# Minibinder variants against an actinomycete polyketide cyclase family protein

This site asks a binder to cover exposed aromatic side chains that lie among charges of both signs. A helix rich in arginine and tryptophan sits beside strands that mix glutamates with nonpolar residues, and covering any charged group risks stripping away its water. The target is an Actinomycetes protein of the polyketide cyclase / dehydrase and lipid transport family, or possibly one domain of it.

Target sequence: MPLVDVLQETFVAAAPGLVADALAEPAVAADLWPELAVTVTQRRGLEGQRYVVRGAWIGTAELWLEPCADGVLVHSYLRLDPAAGPVSARAARREAARRRRTMRWGLWRHKDRIEAGRAPGTAAVGTMVDRTAR

The binder has 70 residues and meets the target with two helices.

Starting sequence: MTREEEFLEFAREQIADFLETVYDLVIYFLEKHREEGMPLEEAKRHAKQNIPIQFLSLLRRIFREMEKLL

The predicted pose of the binder on its target:
Amino acid sequence: MPLVDVLQETFVAAAPGLVADALAEPAVAADLWPELAVTVTQRRGLEGQRYVVRGAWIGTAELWLEPCADGVLVHSYLRLDPAAGPVSARAARREAARRRRTMRWGLWRHKDRIEAGRAPGTAAVGTMVDRTAR
Amino acid sequence: MTREEEFLEFAREQIADFLETVYDLVIYFLEKHREEGMPLEEAKRHAKQNIPIQFLSLLRRIFREMEKLL
Repeated sequence: MPLVDVLQETFVAAAPGLVADALAEPAVAADLWPELAVTVTQRRGLEGQRYVVRGAWIGTAELWLEPCADGVLVHSYLRLDPAAGPVSARAARREAARRRRTMRWGLWRHKDRIEAGRAPGTAAVGTMVDRTAR
Repeated sequence: MTREEEFLEFAREQIADFLETVYDLVIYFLEKHREEGMPLEEAKRHAKQNIPIQFLSLLRRIFREMEKLL
């Protein structure tokens, strides 16, 4: 049983092919699982991909894509154990909570990106431009 | 700490995290409205679509851990 065992889900209102292509980008994994060395181990096309995790925490991650109504239900899994020595149950729960929050925000950012340009009555595509001024 | 006490602590933490999730989700889409001009009704629709998913995820996590008590 992994000490960190996290599941986060979100719905993306977009065609399965678009969702799969967008969520396969390496930047997505970097956003969902920062500070972890994550490598794709299996690409599953429209079903997503599986990853291995190395570093201070070792284990697996996955994005599993489930077609649902007018879009895709995205399941994000993270299963970790410490690479060296034991950690307390409290520390493991704290890490799991932190990872869950990070995955949640990352999934929402990518959901928004994938759904952009299809929002009715908005200039949503233009609002994604970085307006950082000097 | 007993297995039951660990489960109750886990469940409390998951419920607290769900509440934080709902709050963060509302903030996220209100900021999209305020900062990026998303129409308010659209922002509300996104939030309403996501909250039930977060609740089902909470229940799945709690039930999965509860099964370990047996």

Nothing here has been tested at the bench, and both the structures and the effects on binding are computed.

At the start, binder helix 1 lays Thr21, Asp24, Leu25 and Tyr28 against target Trp108, while its Asp17, Glu20 and Lys32 form salt bridges with target Arg104, Arg101 and Asp112, respectively. On binder helix 2, Ile53 rests on target Phe11 and Gln54 hydrogen-bonds to the backbone of target Glu9. Every edit is made to the binder, and each candidate is compared with the running best.

Candidate 1. Phe29→Tyr + Lys32→Arg is far superior by the score. On helix 1, Phe29 has no lasting contact, whereas tyrosine touches and hydrogen-bonds to target Asp112. Arg32 gives up the lysine's salt bridge to that aspartate and lies near the like charge of target Arg109. The added hydroxyl is a plausible source of the gain, though this candidate cannot separate the edits. Both are carried forward.

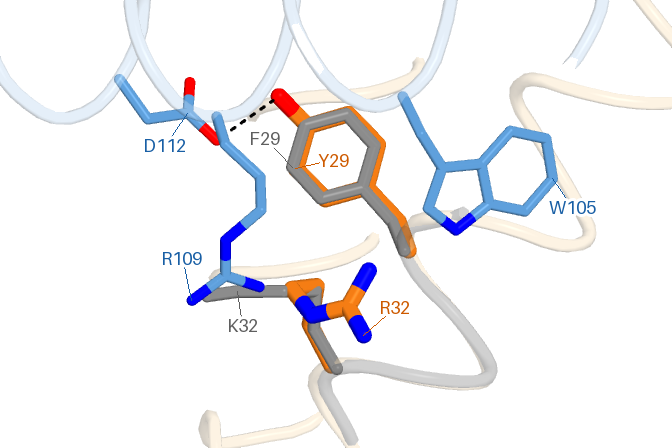
Phe29→Tyr + Lys32→Arg near target Trp105, Arg109 and Asp112, with old side chains gray and overlaid on the new pose, new ones orange and target residues blue. Only one of the repeated predictions is pictured each time, with dashes for its possible hydrogen bonds; only those that persist from model to model count as bonds in the text.

Candidate 2. With Gln49→Glu, the modelled interaction gets stronger. The glutamine on helix 2 makes no stable contact, but glutamate reaches a target loop, pairing with Arg118, resting on Pro120 and hydrogen-bonding to the Gly121 backbone. These gains apparently outweigh the nearby negative charge of target Glu115. The edit is kept.

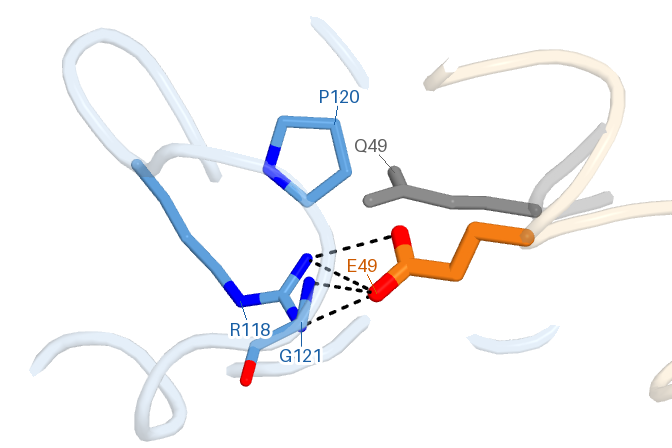
Gln49→Glu with target Arg118, Pro120 and Gly121.

Candidate 3. Arg61→Glu is expected to hurt badly. Arg61, on helix 2, lies against target Glu9 and forms a salt bridge with it, while the replacement finds no partner. The charge reversal probably turns attraction into repulsion, and the arginine stays.

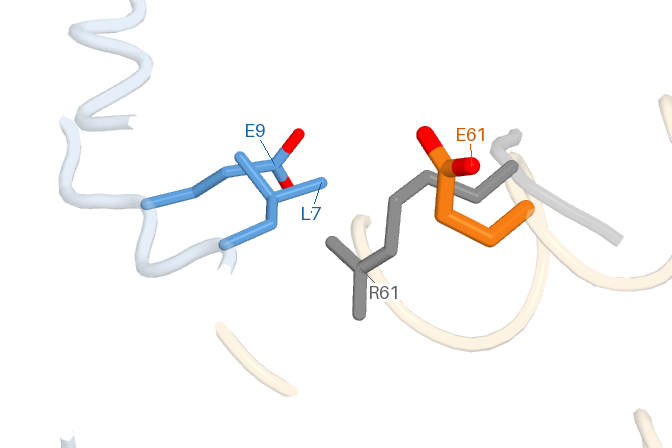
Arg61→Glu with target Leu7 and Glu9.

Candidate 4. Ser57→Arg is inferior by the score. This helix 2 serine hydrogen-bonds to target Glu9, whereas arginine forms salt bridges with target Glu9 and Glu66 and touches target Leu73. Those contacts look attractive and do not explain the result, though confining a long, charged side chain may cost more than they return.

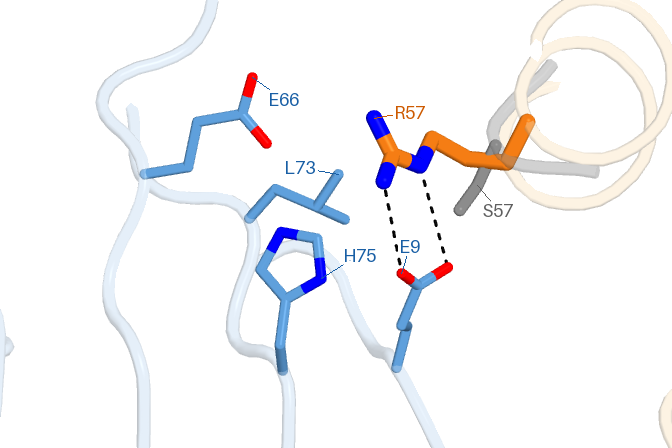
Ser57→Arg with target Glu9, Glu66, Leu73 and His75.

Candidate 5. Asp17→Val + Arg32→Glu weakens the modelled interaction. Asp17 pairs with target Arg100 and Arg104 and hydrogen-bonds to target Gln8, but valine only leans on Arg100. Arg32, which in the running best does pair with target Asp112, becomes a like charge beside it. Either mismatch could account for the loss.

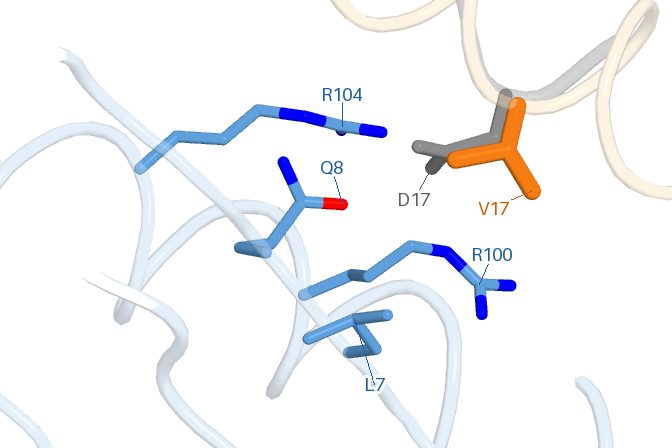
Asp17→Val with target Leu7, Gln8, Arg100 and Arg104.

Candidate 6. Arg60→Tyr is expected to hurt. The salt bridge from helix 2 to target Glu66 disappears, and the ring makes no lasting contact in return. Charge appears to be what this position contributes.

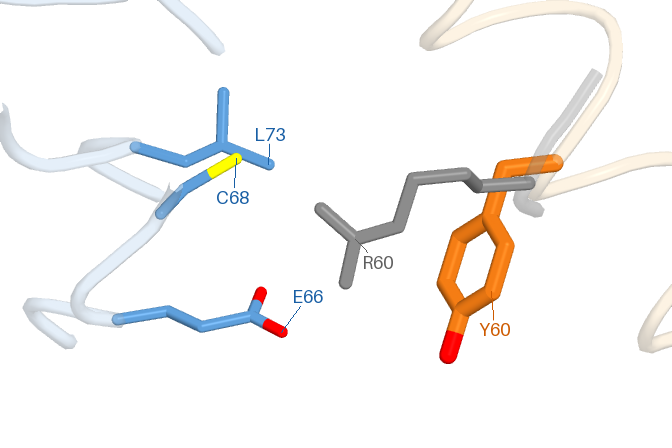
Arg60→Tyr with target Glu66, Cys68 and Leu73.

Candidate 7. After Asp24→Asn, the modelled interaction gets much weaker. From helix 1, Asp24 touches target Trp105 and Trp108 and forms salt bridges with target Arg101 and Arg104. Asparagine still touches Arg104 and Trp108 but loses both bridges. Because the two side chains are nearly the same size, the missing charge is the likely cause.

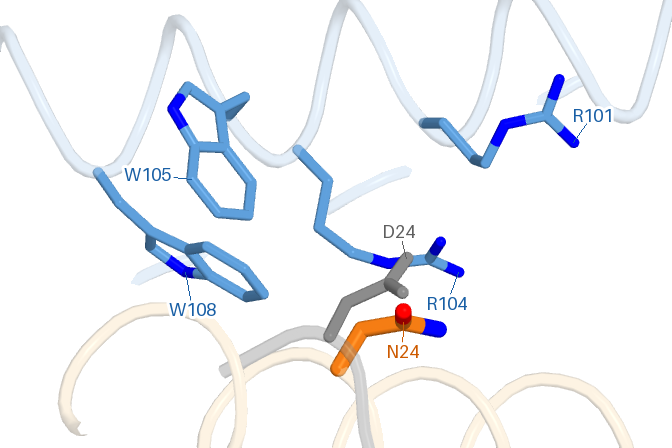
Asp24→Asn with target Arg101, Arg104, Trp105 and Trp108.

Candidate 8. Arg61→Met is, by the score, inferior to the running best. Methionine trades the salt bridge with target Glu9 for nonpolar contact with target Leu7, which seems too little compensation.

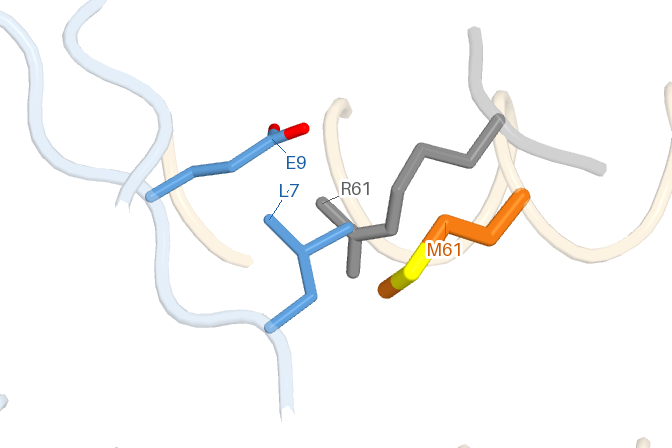
Arg61→Met with target Leu7 and Glu9.

Candidate 9. Ser57→Lys gives a weaker modelled interaction. In place of the serine's hydrogen bond, lysine lies along target Glu9 and bonds to its backbone, without forming a salt bridge. As with arginine, a long, positive side chain seems a poor fit here despite the acids nearby.

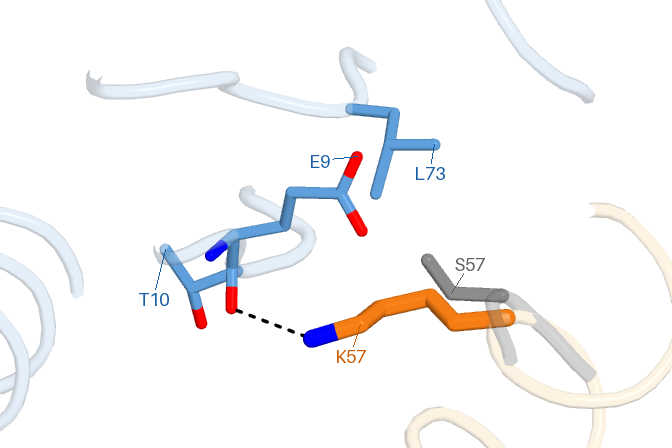
Ser57→Lys with target Glu9, Thr10 and Leu73.

Candidate 10. Asp24→Tyr is expected to hurt. The ring keeps contact with target Arg104 and Trp108 but cannot replace the salt bridges to target Arg101 and Arg104. Contacts elsewhere are both gained and lost, yet the result again suggests that this position needs a carboxylate.

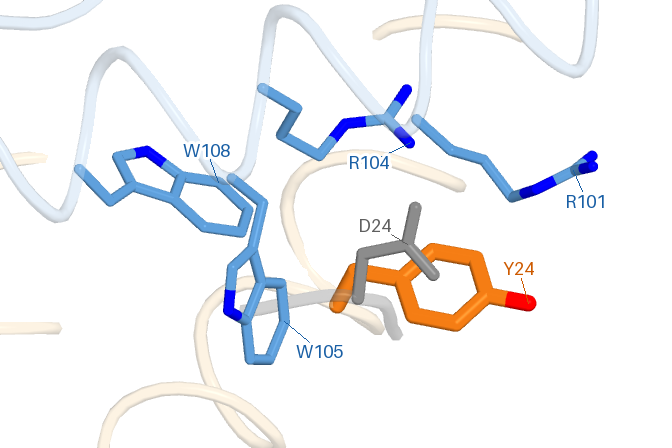
Asp24→Tyr with target Arg101, Arg104, Trp105 and Trp108.

Candidate 11. Ser57→Leu is expected to help. Leucine gives up the hydrogen bond to target Glu9 and instead nestles against target Glu9, Thr10 and Leu73, while binder Asn50 gains a hydrogen bond to target Lys111. Taken with arginine and lysine, this suggests that the strand surface here rewards bulk without charge. The edit joins the running best.

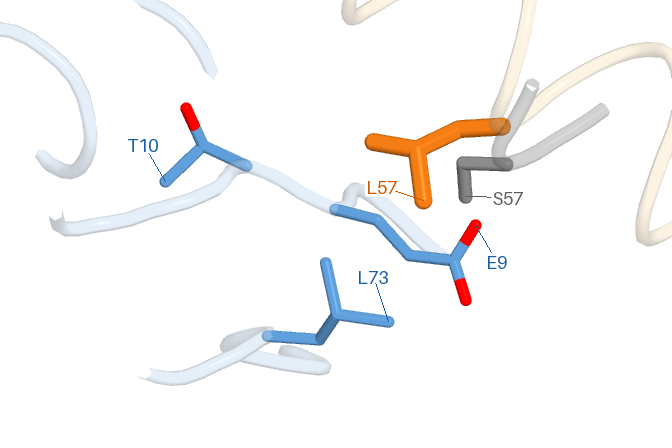
Ser57→Leu with target Glu9, Thr10 and Leu73.

Candidate 12. Ile27→Val + Arg32→Lys leaves the modelled interaction about the same. On helix 1, valine touches target Trp105 as isoleucine does. Arg32 now only grazes target Trp105 and Asp112, and lysine restores the salt bridge to the latter, although binder Tyr29 sits less closely against it. Neither edit is kept.

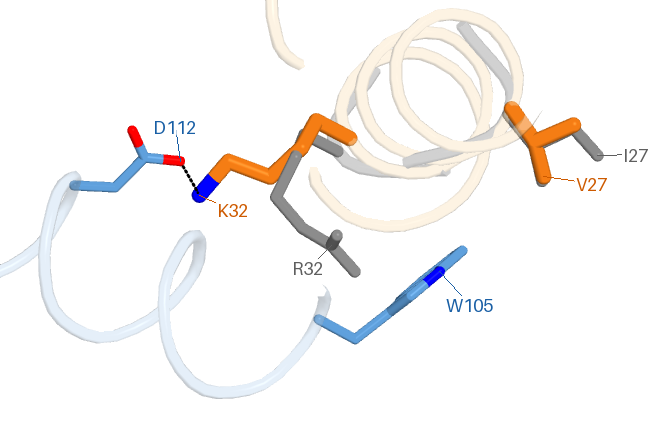
Ile27→Val + Arg32→Lys with target Trp105 and Asp112.

Candidate 13. Arg32→Lys alone is roughly level by the score. The salt bridge to target Asp112 again returns as the packing of binder Tyr29 loosens, and the two effects may cancel. Arg32 stays, but the near tie suggests that Tyr29 supplies most of the gain in candidate 1.

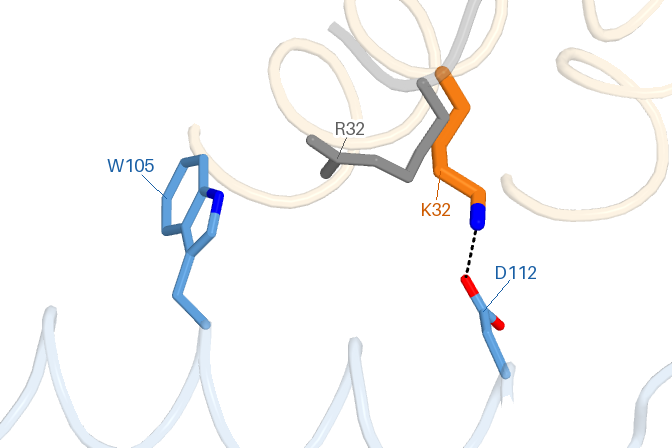
Arg32→Lys with target Trp105 and Asp112.

Candidate 14. With Glu49→Tyr + Arg60→Ala, the modelled interaction gets weaker. Tyrosine covers target Pro120 and Gly121 but loses the backbone hydrogen bond and the salt bridge to target Arg118. Alanine cannot reach target Glu66. Each edit removes a charge pair, so their shares of the loss are unknown.

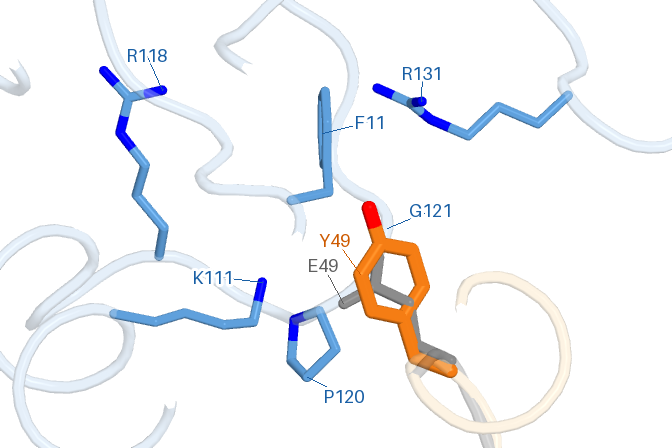
Glu49→Tyr with target Phe11, Lys111, Arg118, Pro120 and Gly121.

Candidate 15. Ile27→Val alone is expected to make little difference. Both branched side chains rest on target Trp105, so the extra carbon of isoleucine seems dispensable. The running best is unchanged.

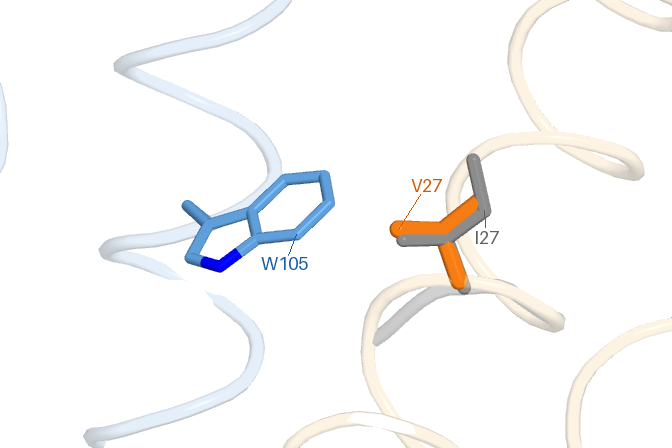
Ile27→Val with target Trp105.

Candidate 16. Arg61→Leu comes out inferior by the score. Like methionine, leucine touches target Leu7 and forfeits the salt bridge to target Glu9. Every replacement tried here removes the positive charge, which is the simplest explanation for their losses.

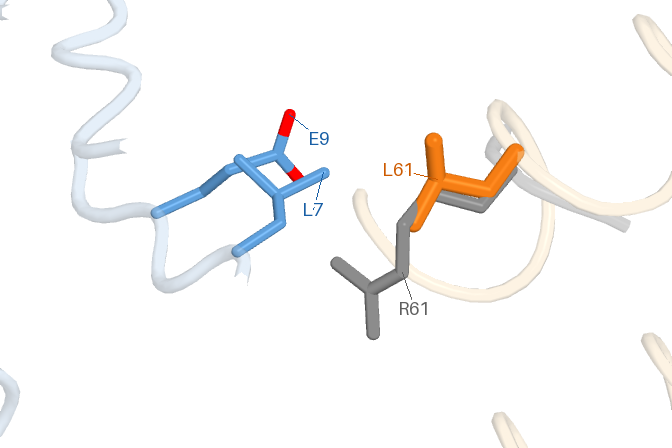
Arg61→Leu with target Leu7 and Glu9.

Candidate 17. Leu25→Phe + Ile27→Thr makes the modelled interaction weaker. On helix 1, phenylalanine meets target Trp108 as leucine does, while threonine hardly reaches target Trp105. Lost nonpolar cover or an awkward fit of the larger ring could be responsible, and neither edit is tested alone.

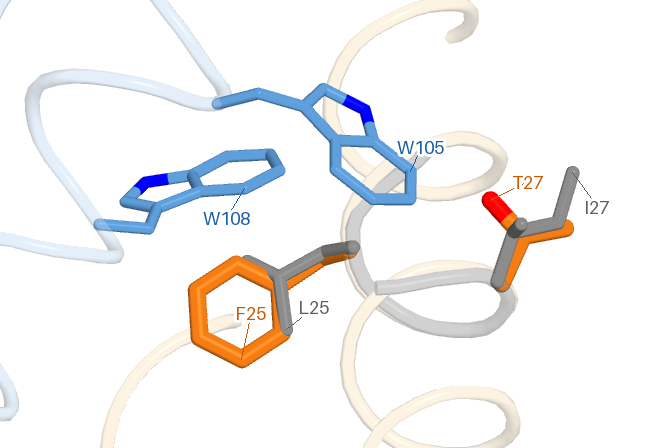
Leu25→Phe + Ile27→Thr with target Trp105 and Trp108.

The best design overall is candidate 11, which carries Phe29→Tyr + Lys32→Arg + Gln49→Glu + Ser57→Leu. It is far superior to the start by the score, and its interface is predicted with confidence.

Final sequence: MTREEEFLEFAREQIADFLETVYDLVIYYLERHREEGMPLEEAKRHAKENIPIQFLLLLRRIFREMEKLL

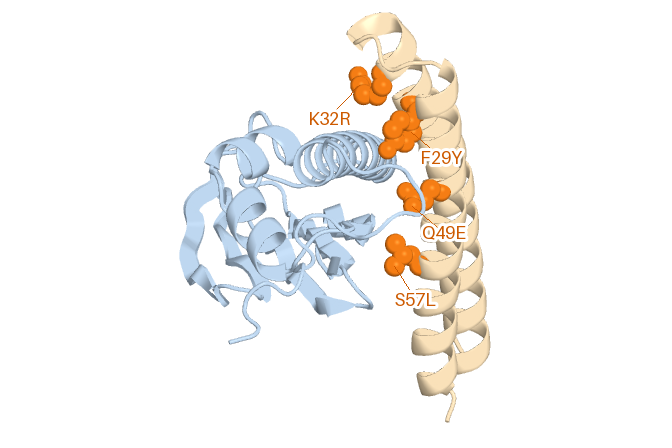
The final complex, with the target pale blue, the binder pale orange and side chains that differ from the start as orange spheres.

On binder helix 1, the predictions favor acids facing the target's arginines, most clearly Asp24 at target Arg101 and Arg104, with Asp17 and Glu20 alongside. Binder Thr21, Leu25, Ile27 and Tyr28 cover the target's Trp105 and Trp108 patch, and binder Tyr29 offers a hydrogen bond to target Asp112. Binder position 27 accepts isoleucine or valine, and position 32 arginine or lysine.

On binder helix 2, they favor glutamate at 49 for the target loop around Arg118, leucine at 57 against the strands, and arginines at 60 and 61 for target Glu66 and Glu9. They disfavor removing the charge at binder positions 24, 60 or 61, even in exchange for an aromatic or nonpolar side chain, and placing a long, positive side chain at 57, even one that adds salt bridges.